Editing a nanobody against an antibiotic biosynthesis monooxygenase

Target, an antibiotic biosynthesis monooxygenase from Actinomycetes: MISRVVVTYSIRPETRDEHVRLIEGVFAQLDAEAPSTVDYQVLCRDDGVSFVHVSSHETEDGSNPIPQLAAFQEFQRDIASRLTGPPQSSAATLVAEYLGRG

Starting nanobody: QVQLVETGGGLVQAGGSLRLSCAASGNTGTFLLMGWYRQAPGKQRELVAAITSGGIINYADSVQGRFTISRDNAKNAVYLQMNSLTPEDTAVYFCNAWGISSPNEFFGTTYWGQGTQVTVSS

The predicted pose of the binder on its target:
């Protein structure tokens, strides 16, 4: 079974470059290790400070492998100092999907 | 089991003040962020104020200068002093707290209170 999570939050504007750099580090590690058990996207809204993380994972024990990444732990270590408020995290169900980029 | 309990809501006349309190009970570690959200009828829940365990504060623009957030880390409590209230401040106010118990958590855990009604009459 695939588990899906949506996380939303906003950051202080002066921390945006550091925040994005840390996210890029996570995706560099994912690109290098290429796990087949994870899909992950990070979007920033047009205000430049509001972020949406959409992730899925499918593991035998249901555990999420993303926070096991050293780069994710680095991203998360001081995240409270960048946040304007607590993240909102929700489990989600895939209703529909269309992937036109083949 | 963590529970957040808000107190201090009620009915107040415009121009008046209220102080909201929220305390965490149960087996709690140090929360990295605590704060207040509000939801008025027909509107989305919005951030009012947040404060880190180290004292970094954020306020919504609409409350800046009128509301003051503070916390007591020893009591796992967060407070909101609301001055110069207007009818537009009428809402249910929710306490929340957020923390990471292990570096292996995906964005930690957020806890919410059940909310307390604030009504500002004209």

The site combines a largely hydrophobic pocket, lined by target Val5, Val7, Tyr9, Ser55, Ile66 and Phe72, with a neighbouring stretch from Ala80 to Pro87. Numbering is sequential along each chain, with no antibody scheme applied.

All structures and binding effects here are computed, not measured. Each candidate edits the reference, the best nanobody so far, which begins as the starting sequence.

Alanine 50 to valine comes with asparagine 58 to glycine. In CDR2, Ala50 grazes target Thr84 and Gly85, while Asn58 rests against Thr84. Is the pair affinity-enhancing, affinity-reducing or affinity-neutral?

Prediction: About neutral, so the reference stays. Val50 only brushes Thr84 and Gly58 loses steady contact, suggesting that this edge contributes little.

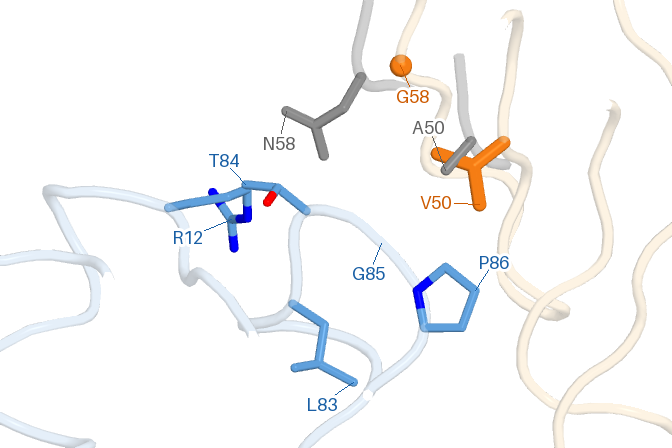
Asparagine 58 to glycine and alanine 50 to valine near target Thr84 and Gly85, with old side chains gray, new ones orange and target residues blue. Each close-up shows one of several predicted models, with close polar atoms joined by dashes; the text counts only contacts that most of the models share.

Leu33 in CDR1 lies against target Leu83, Gly85 and Pro86, and Ile100 in CDR3 against Gln76. How does leucine 33 to methionine with isoleucine 100 to leucine fare against the reference?

Prediction: It fares better, and both edits carry forward. Met33 also reaches target Ala80, while Leu100 still meets Gln76. Flexible methionine may fit this surface more closely, though neither edit is tested alone.

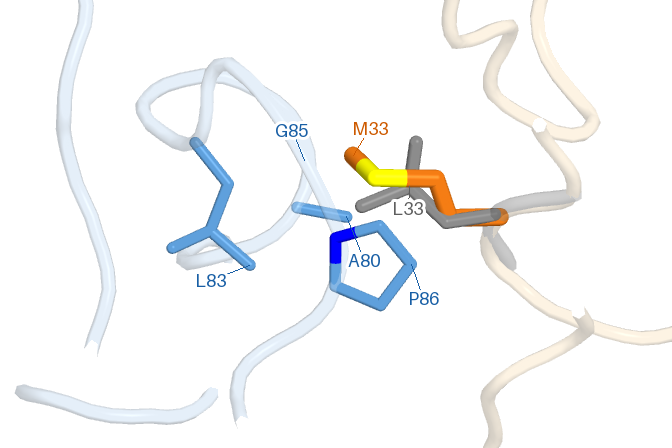
Leucine 33 to methionine beside target Ala80, Leu83, Gly85 and Pro86.

In CDR3, Pro103 skims target Pro67, Gln73 and Gln76, and Glu105 makes a backbone hydrogen bond with Gln76. Does proline 103 to isoleucine with glutamate 105 to glycine raise binding?

Prediction: It doesn't; it lowers it, and the pair is dropped. Ile103 has no lasting contact, while Gly105 keeps the bond. Losing proline and adding glycine may leave the loop too flexible.

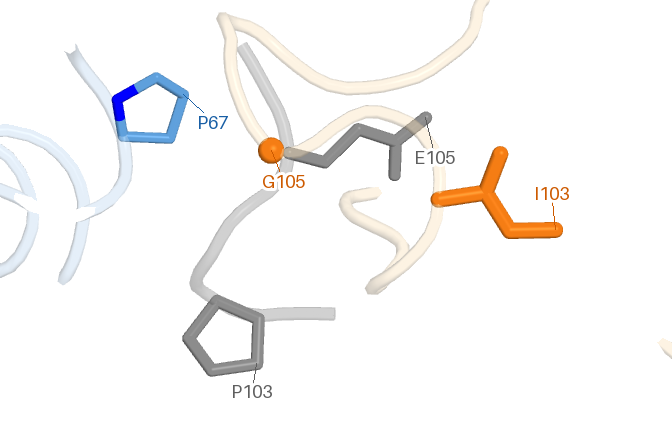
Glutamate 105 to glycine and proline 103 to isoleucine, with target Pro67.

Phe106 in CDR3 sits in the pocket among target Val5, Val7, Tyr40, Ile66, Pro67 and Phe72. If phenylalanine 106 to tyrosine were built, would it beat the reference?

Prediction: Most likely, yes, and it becomes the reference. The ring keeps those neighbours except Tyr40 and gains a hydrogen bond to target Ser55. The added hydroxyl probably satisfies a polar spot in the greasy pocket, outweighing the contacts that binder Met33 and Asn96 lose.

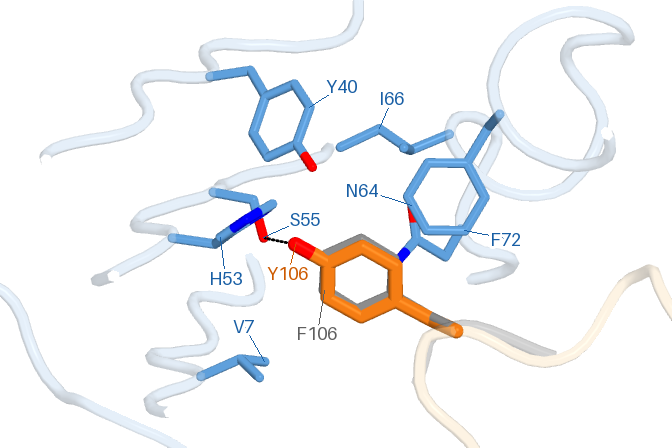
Phenylalanine 106 to tyrosine among target Val7, Tyr40, Ser55, Ile66 and Phe72.

Met33 now touches target Leu83, Gly85 and Pro86, and Pro103 has a backbone hydrogen bond with Gln76. Would you class methionine 33 to phenylalanine with proline 103 to valine as enhancing, reducing or neutral for affinity?

Prediction: Affinity-reducing, so neither stays. Phe33 spreads onto target Ala80 and Thr84, but binder Trp98 loses Ala80 and Leu83, and Val103 lacks the bond. The new ring may crowd Trp98, or the loop may miss its proline.

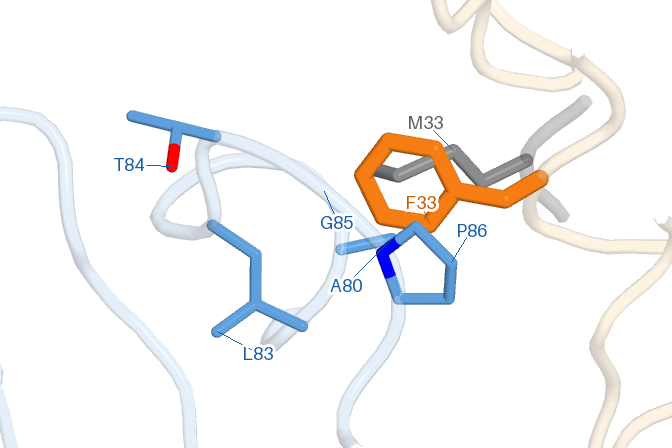
Methionine 33 to phenylalanine against target Ala80 and Leu83 through Pro86.

Leu32 in CDR1 just reaches target Ala80, while Asn104 in CDR3 hydrogen-bonds to Gln68 and Gln73. How does leucine 32 to lysine with asparagine 104 to serine compare with the reference?

Prediction: It fares about equally and is set aside. Lys32 stays marginal and Ser104 loses the bonds. Water may replace such bonds at the pocket's rim cheaply.

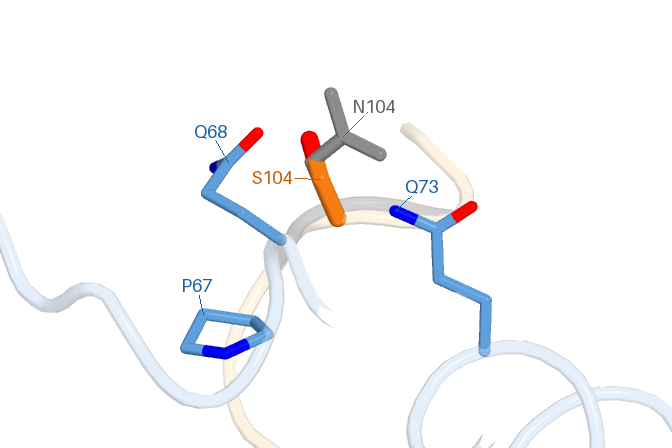
Asparagine 104 to serine near target Pro67, Gln68 and Gln73.

At the start of CDR3, Asn96 hardly meets target Pro86, and Gly99 has no stable contact. Does asparagine 96 to tryptophan with glycine 99 to arginine raise binding?

Prediction: It does, and both join the reference. Trp96 covers target Gly85 and Pro86. Binder Met33 gives up Pro86, but Leu47, Ile56 and Thr110 gain Gly85, Arg12 and Pro86, respectively. A broad ring plausibly suits this glycine-proline surface, although Arg99, still without steady contact, could help indirectly.

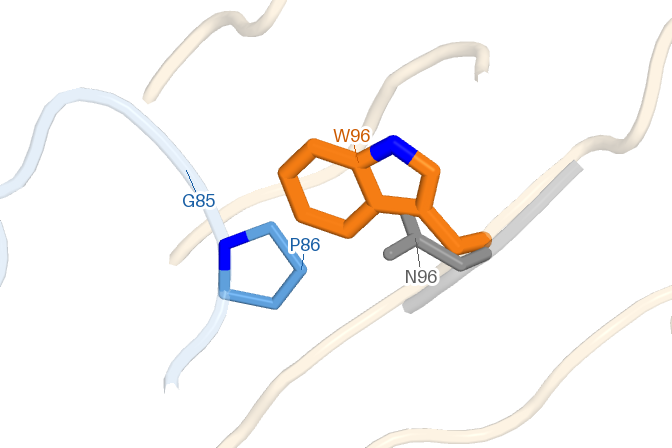
Asparagine 96 to tryptophan beside target Gly85 and Pro86.

Asn58 hydrogen-bonds to the backbone of target Thr84, and Tyr106 fills the pocket, bonded to Ser55. Would asparagine 58 to aspartate with tyrosine 106 to isoleucine outperform the reference?

Prediction: Probably not; it would fall far short and is discarded. Asp58 forms a salt bridge with target Arg12, but Ile106 retains only Ile66 and Phe72. An underfilled pocket and the missing Ser55 bond are the likelier causes.

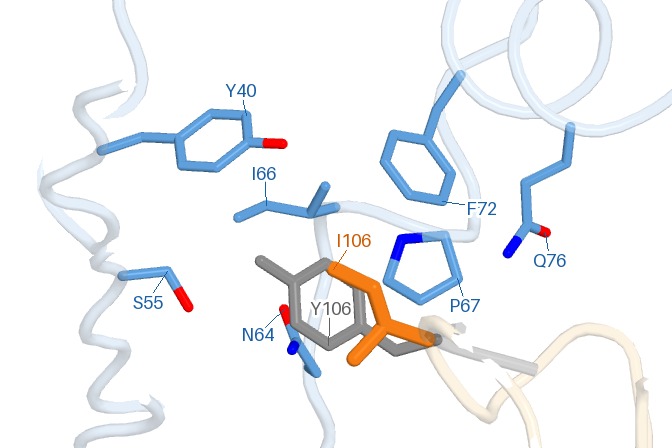
Tyrosine 106 to isoleucine among target Tyr40, Ser55, Ile66, Pro67 and Phe72.

Beside Tyr106 in the pocket, Phe107 contacts target Val7, Tyr9, His53, Phe72, Phe75, Ile79 and Pro87, with a backbone hydrogen bond to Gln76. Is tyrosine 106 to leucine with phenylalanine 107 to leucine enhancing, reducing or neutral for affinity?

Prediction: Affinity-reducing, so the rings stay. Leu106 loses Val5, Pro67 and Ser55, and Leu107 loses Ile79 and the Gln76 bond. Hydrophobicity alone seems insufficient without the reach of aromatic side chains.

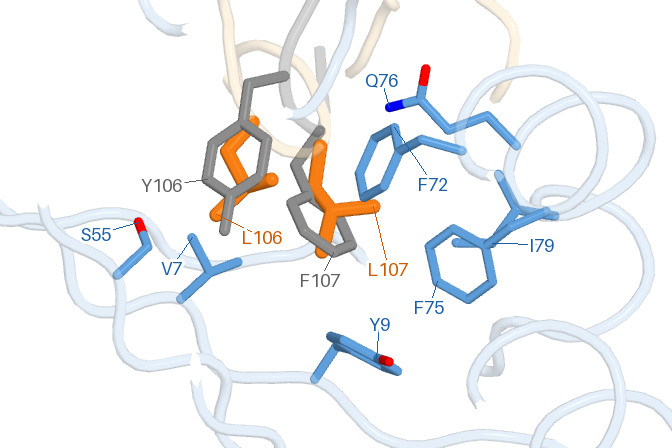
Phenylalanine 107 to leucine and tyrosine 106 to leucine among target Val7, Tyr9, Ser55, Phe72 and Ile79.

Starting from those same pocket contacts, how does tyrosine 106 to phenylalanine with phenylalanine 107 to glycine fare?

Prediction: It fares worse and is not kept. Phe106 remains in the pocket without the Ser55 bond, while Gly107 makes only glancing contacts. Removing a ring probably leaves a cavity, and the other edit undoes an earlier gain.

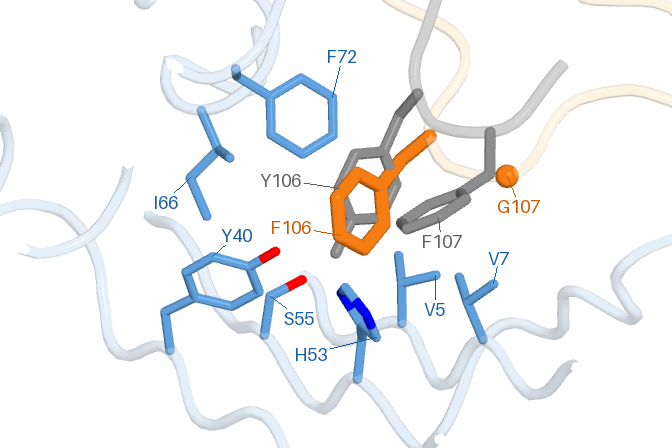
Tyrosine 106 to phenylalanine and phenylalanine 107 to glycine near target Val5, Val7, Tyr40, His53 and Phe72.

Ala50 lightly touches target Thr84 and Gly85. Does alanine 50 to serine raise binding?

Prediction: It doesn't; binding is essentially flat, and alanine stays. Ser50 hydrogen-bonds to the Thr84 backbone as binder Asn58 stops doing so, apparently an even trade.

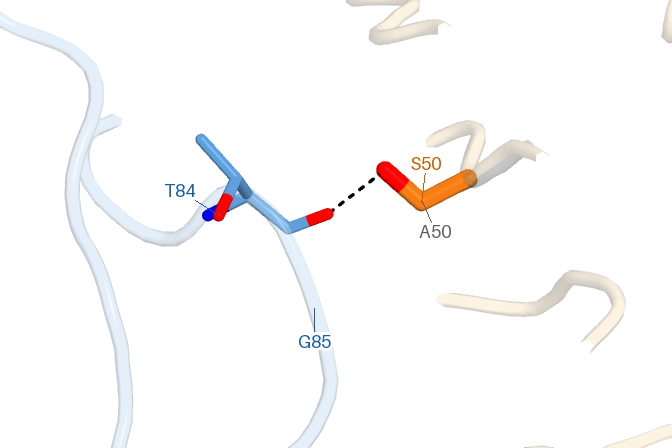
Alanine 50 to serine beside target Thr84 and Gly85.

Gly29 in CDR1 makes no steady contact with the target. If glycine 29 to leucine were built, would it beat the reference?

Prediction: Probably not; they'd be about even, so the reference holds. Leu29 finds no partner either, presumably being too far from the target.

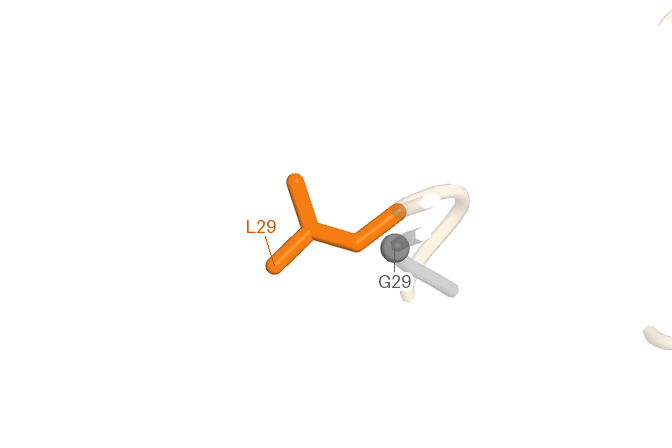
Glycine 29 to leucine, with no target residue close enough to draw.

Met33 meets target Ala80, Leu83 and Gly85, while Trp98 in CDR3 spans Ile79, Ala80, Leu83, Pro86 and Pro87. Would methionine 33 to tryptophan with tryptophan 98 to methionine enhance affinity, reduce it or leave it alone?

Prediction: It is strongly affinity-reducing and is dropped. The modelled placement is too uncertain to assign contacts. The swap may remove an anchor at 98 while overfilling 33, but that is conjecture.

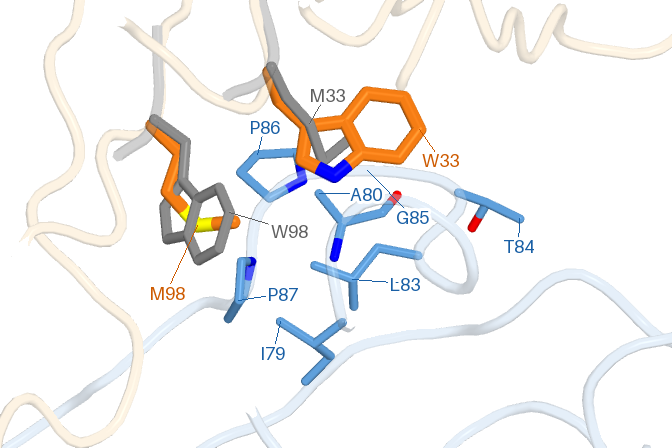
Methionine 33 to tryptophan and tryptophan 98 to methionine, laid onto the earlier design's pose near target Ile79, Ala80, Leu83 and Pro86.

Tyr106 occupies the pocket, and nearby Gly108 grazes target Gln76. How does tyrosine 106 to arginine with glycine 108 to arginine compare with the reference?

Prediction: It fares far worse, and neither is retained. The nanobody shifts position, and neither arginine holds a contact. Burying charge among hydrophobic residues is probably too costly, and bulk at 108 may also disturb the loop.

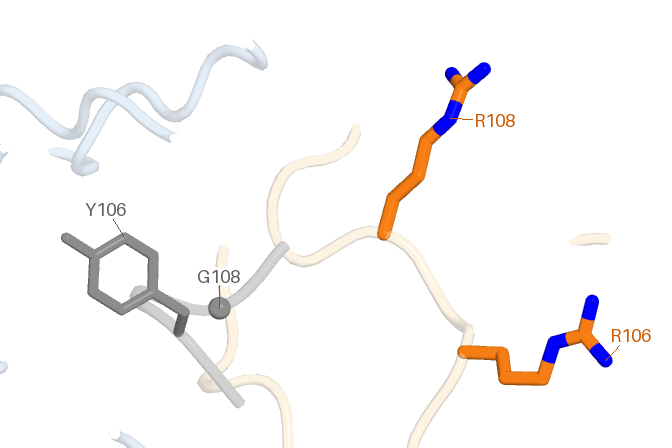
Tyrosine 106 to arginine and glycine 108 to arginine, with the old binder laid onto the new pose and no target residue near enough to draw.

Leu32 brushes target Ala80, and Asn58 leans on Thr84 and bonds to its backbone. Does leucine 32 to phenylalanine with asparagine 58 to glycine raise binding?

Prediction: It doesn't; binding is about level, and the reference stands. Phe32 remains peripheral and Gly58 lets go of Thr84, again suggesting that this contact is dispensable.

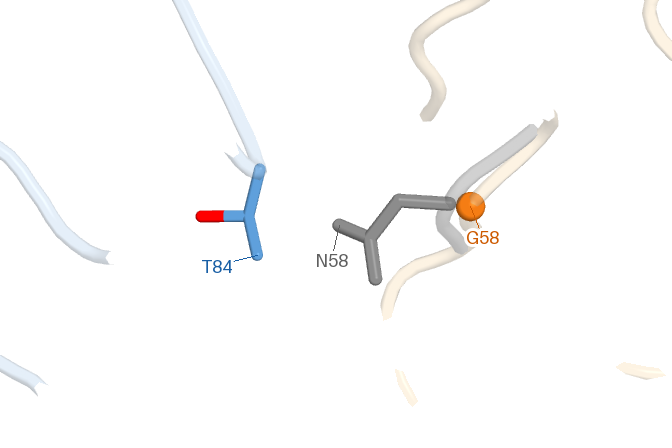
Asparagine 58 to glycine beside target Thr84.

With Leu32 at the fringe of target Ala80 and Tyr106 in the pocket, would leucine 32 to valine plus tyrosine 106 to glutamine beat the reference?

Prediction: Probably not; it would fall well short and is discarded. Val32 stays marginal. Gln106 hydrogen-bonds to target Asn64, but of the ring's partners keeps only Phe72. Since other candidates tolerate edits at 32, the lost ring is the likely cause.

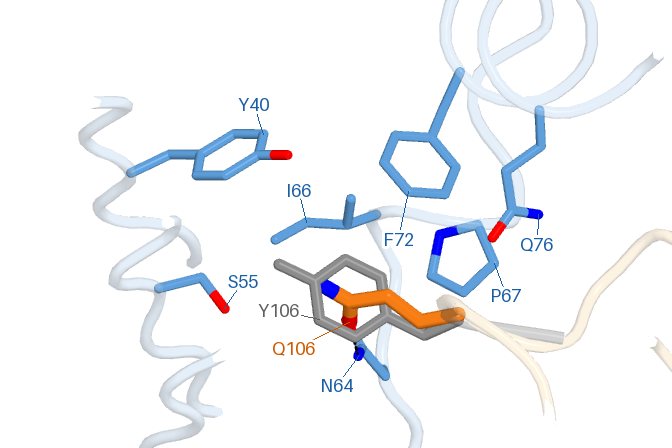
Tyrosine 106 to glutamine among target Ser55, Asn64, Ile66, Pro67 and Phe72.

The best design overall carries Met33, Trp96, Arg99, Leu100 and Tyr106. It is predicted to bind far better than the start, with a confidently modelled interface.

Final nanobody: QVQLVETGGGLVQAGGSLRLSCAASGNTGTFLMMGWYRQAPGKQRELVAAITSGGIINYADSVQGRFTISRDNAKNAVYLQMNSLTPEDTAVYFCWAWRLSSPNEYFGTTYWGQGTQVTVSS

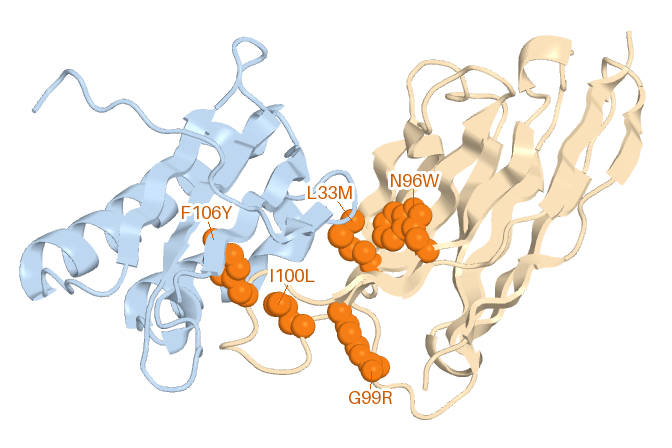
The final complex, with the target pale blue, the binder pale orange and side chains that differ from the start as orange spheres.

What does this target want from a binder? The predictions favor aromatic rings side by side in its pocket: tyrosine at binder 106, whose hydroxyl reaches target Ser55, and phenylalanine at 107. Along target Ala80 to Pro87, they favor tryptophan at binder 96 and 98 with flexible methionine at 33, although these positions are only edited in pairs. Binder positions 29, 32, 50, 58 and 104 appear tolerant of the edits tried.

The predictions argue against aliphatic, charged or non-aromatic polar replacements at 106, a smaller residue at 107, a bulky ring at 33 and, tentatively, losing Pro103. A new salt bridge or hydrogen bond at the edge is not expected to make up for a poorly filled pocket.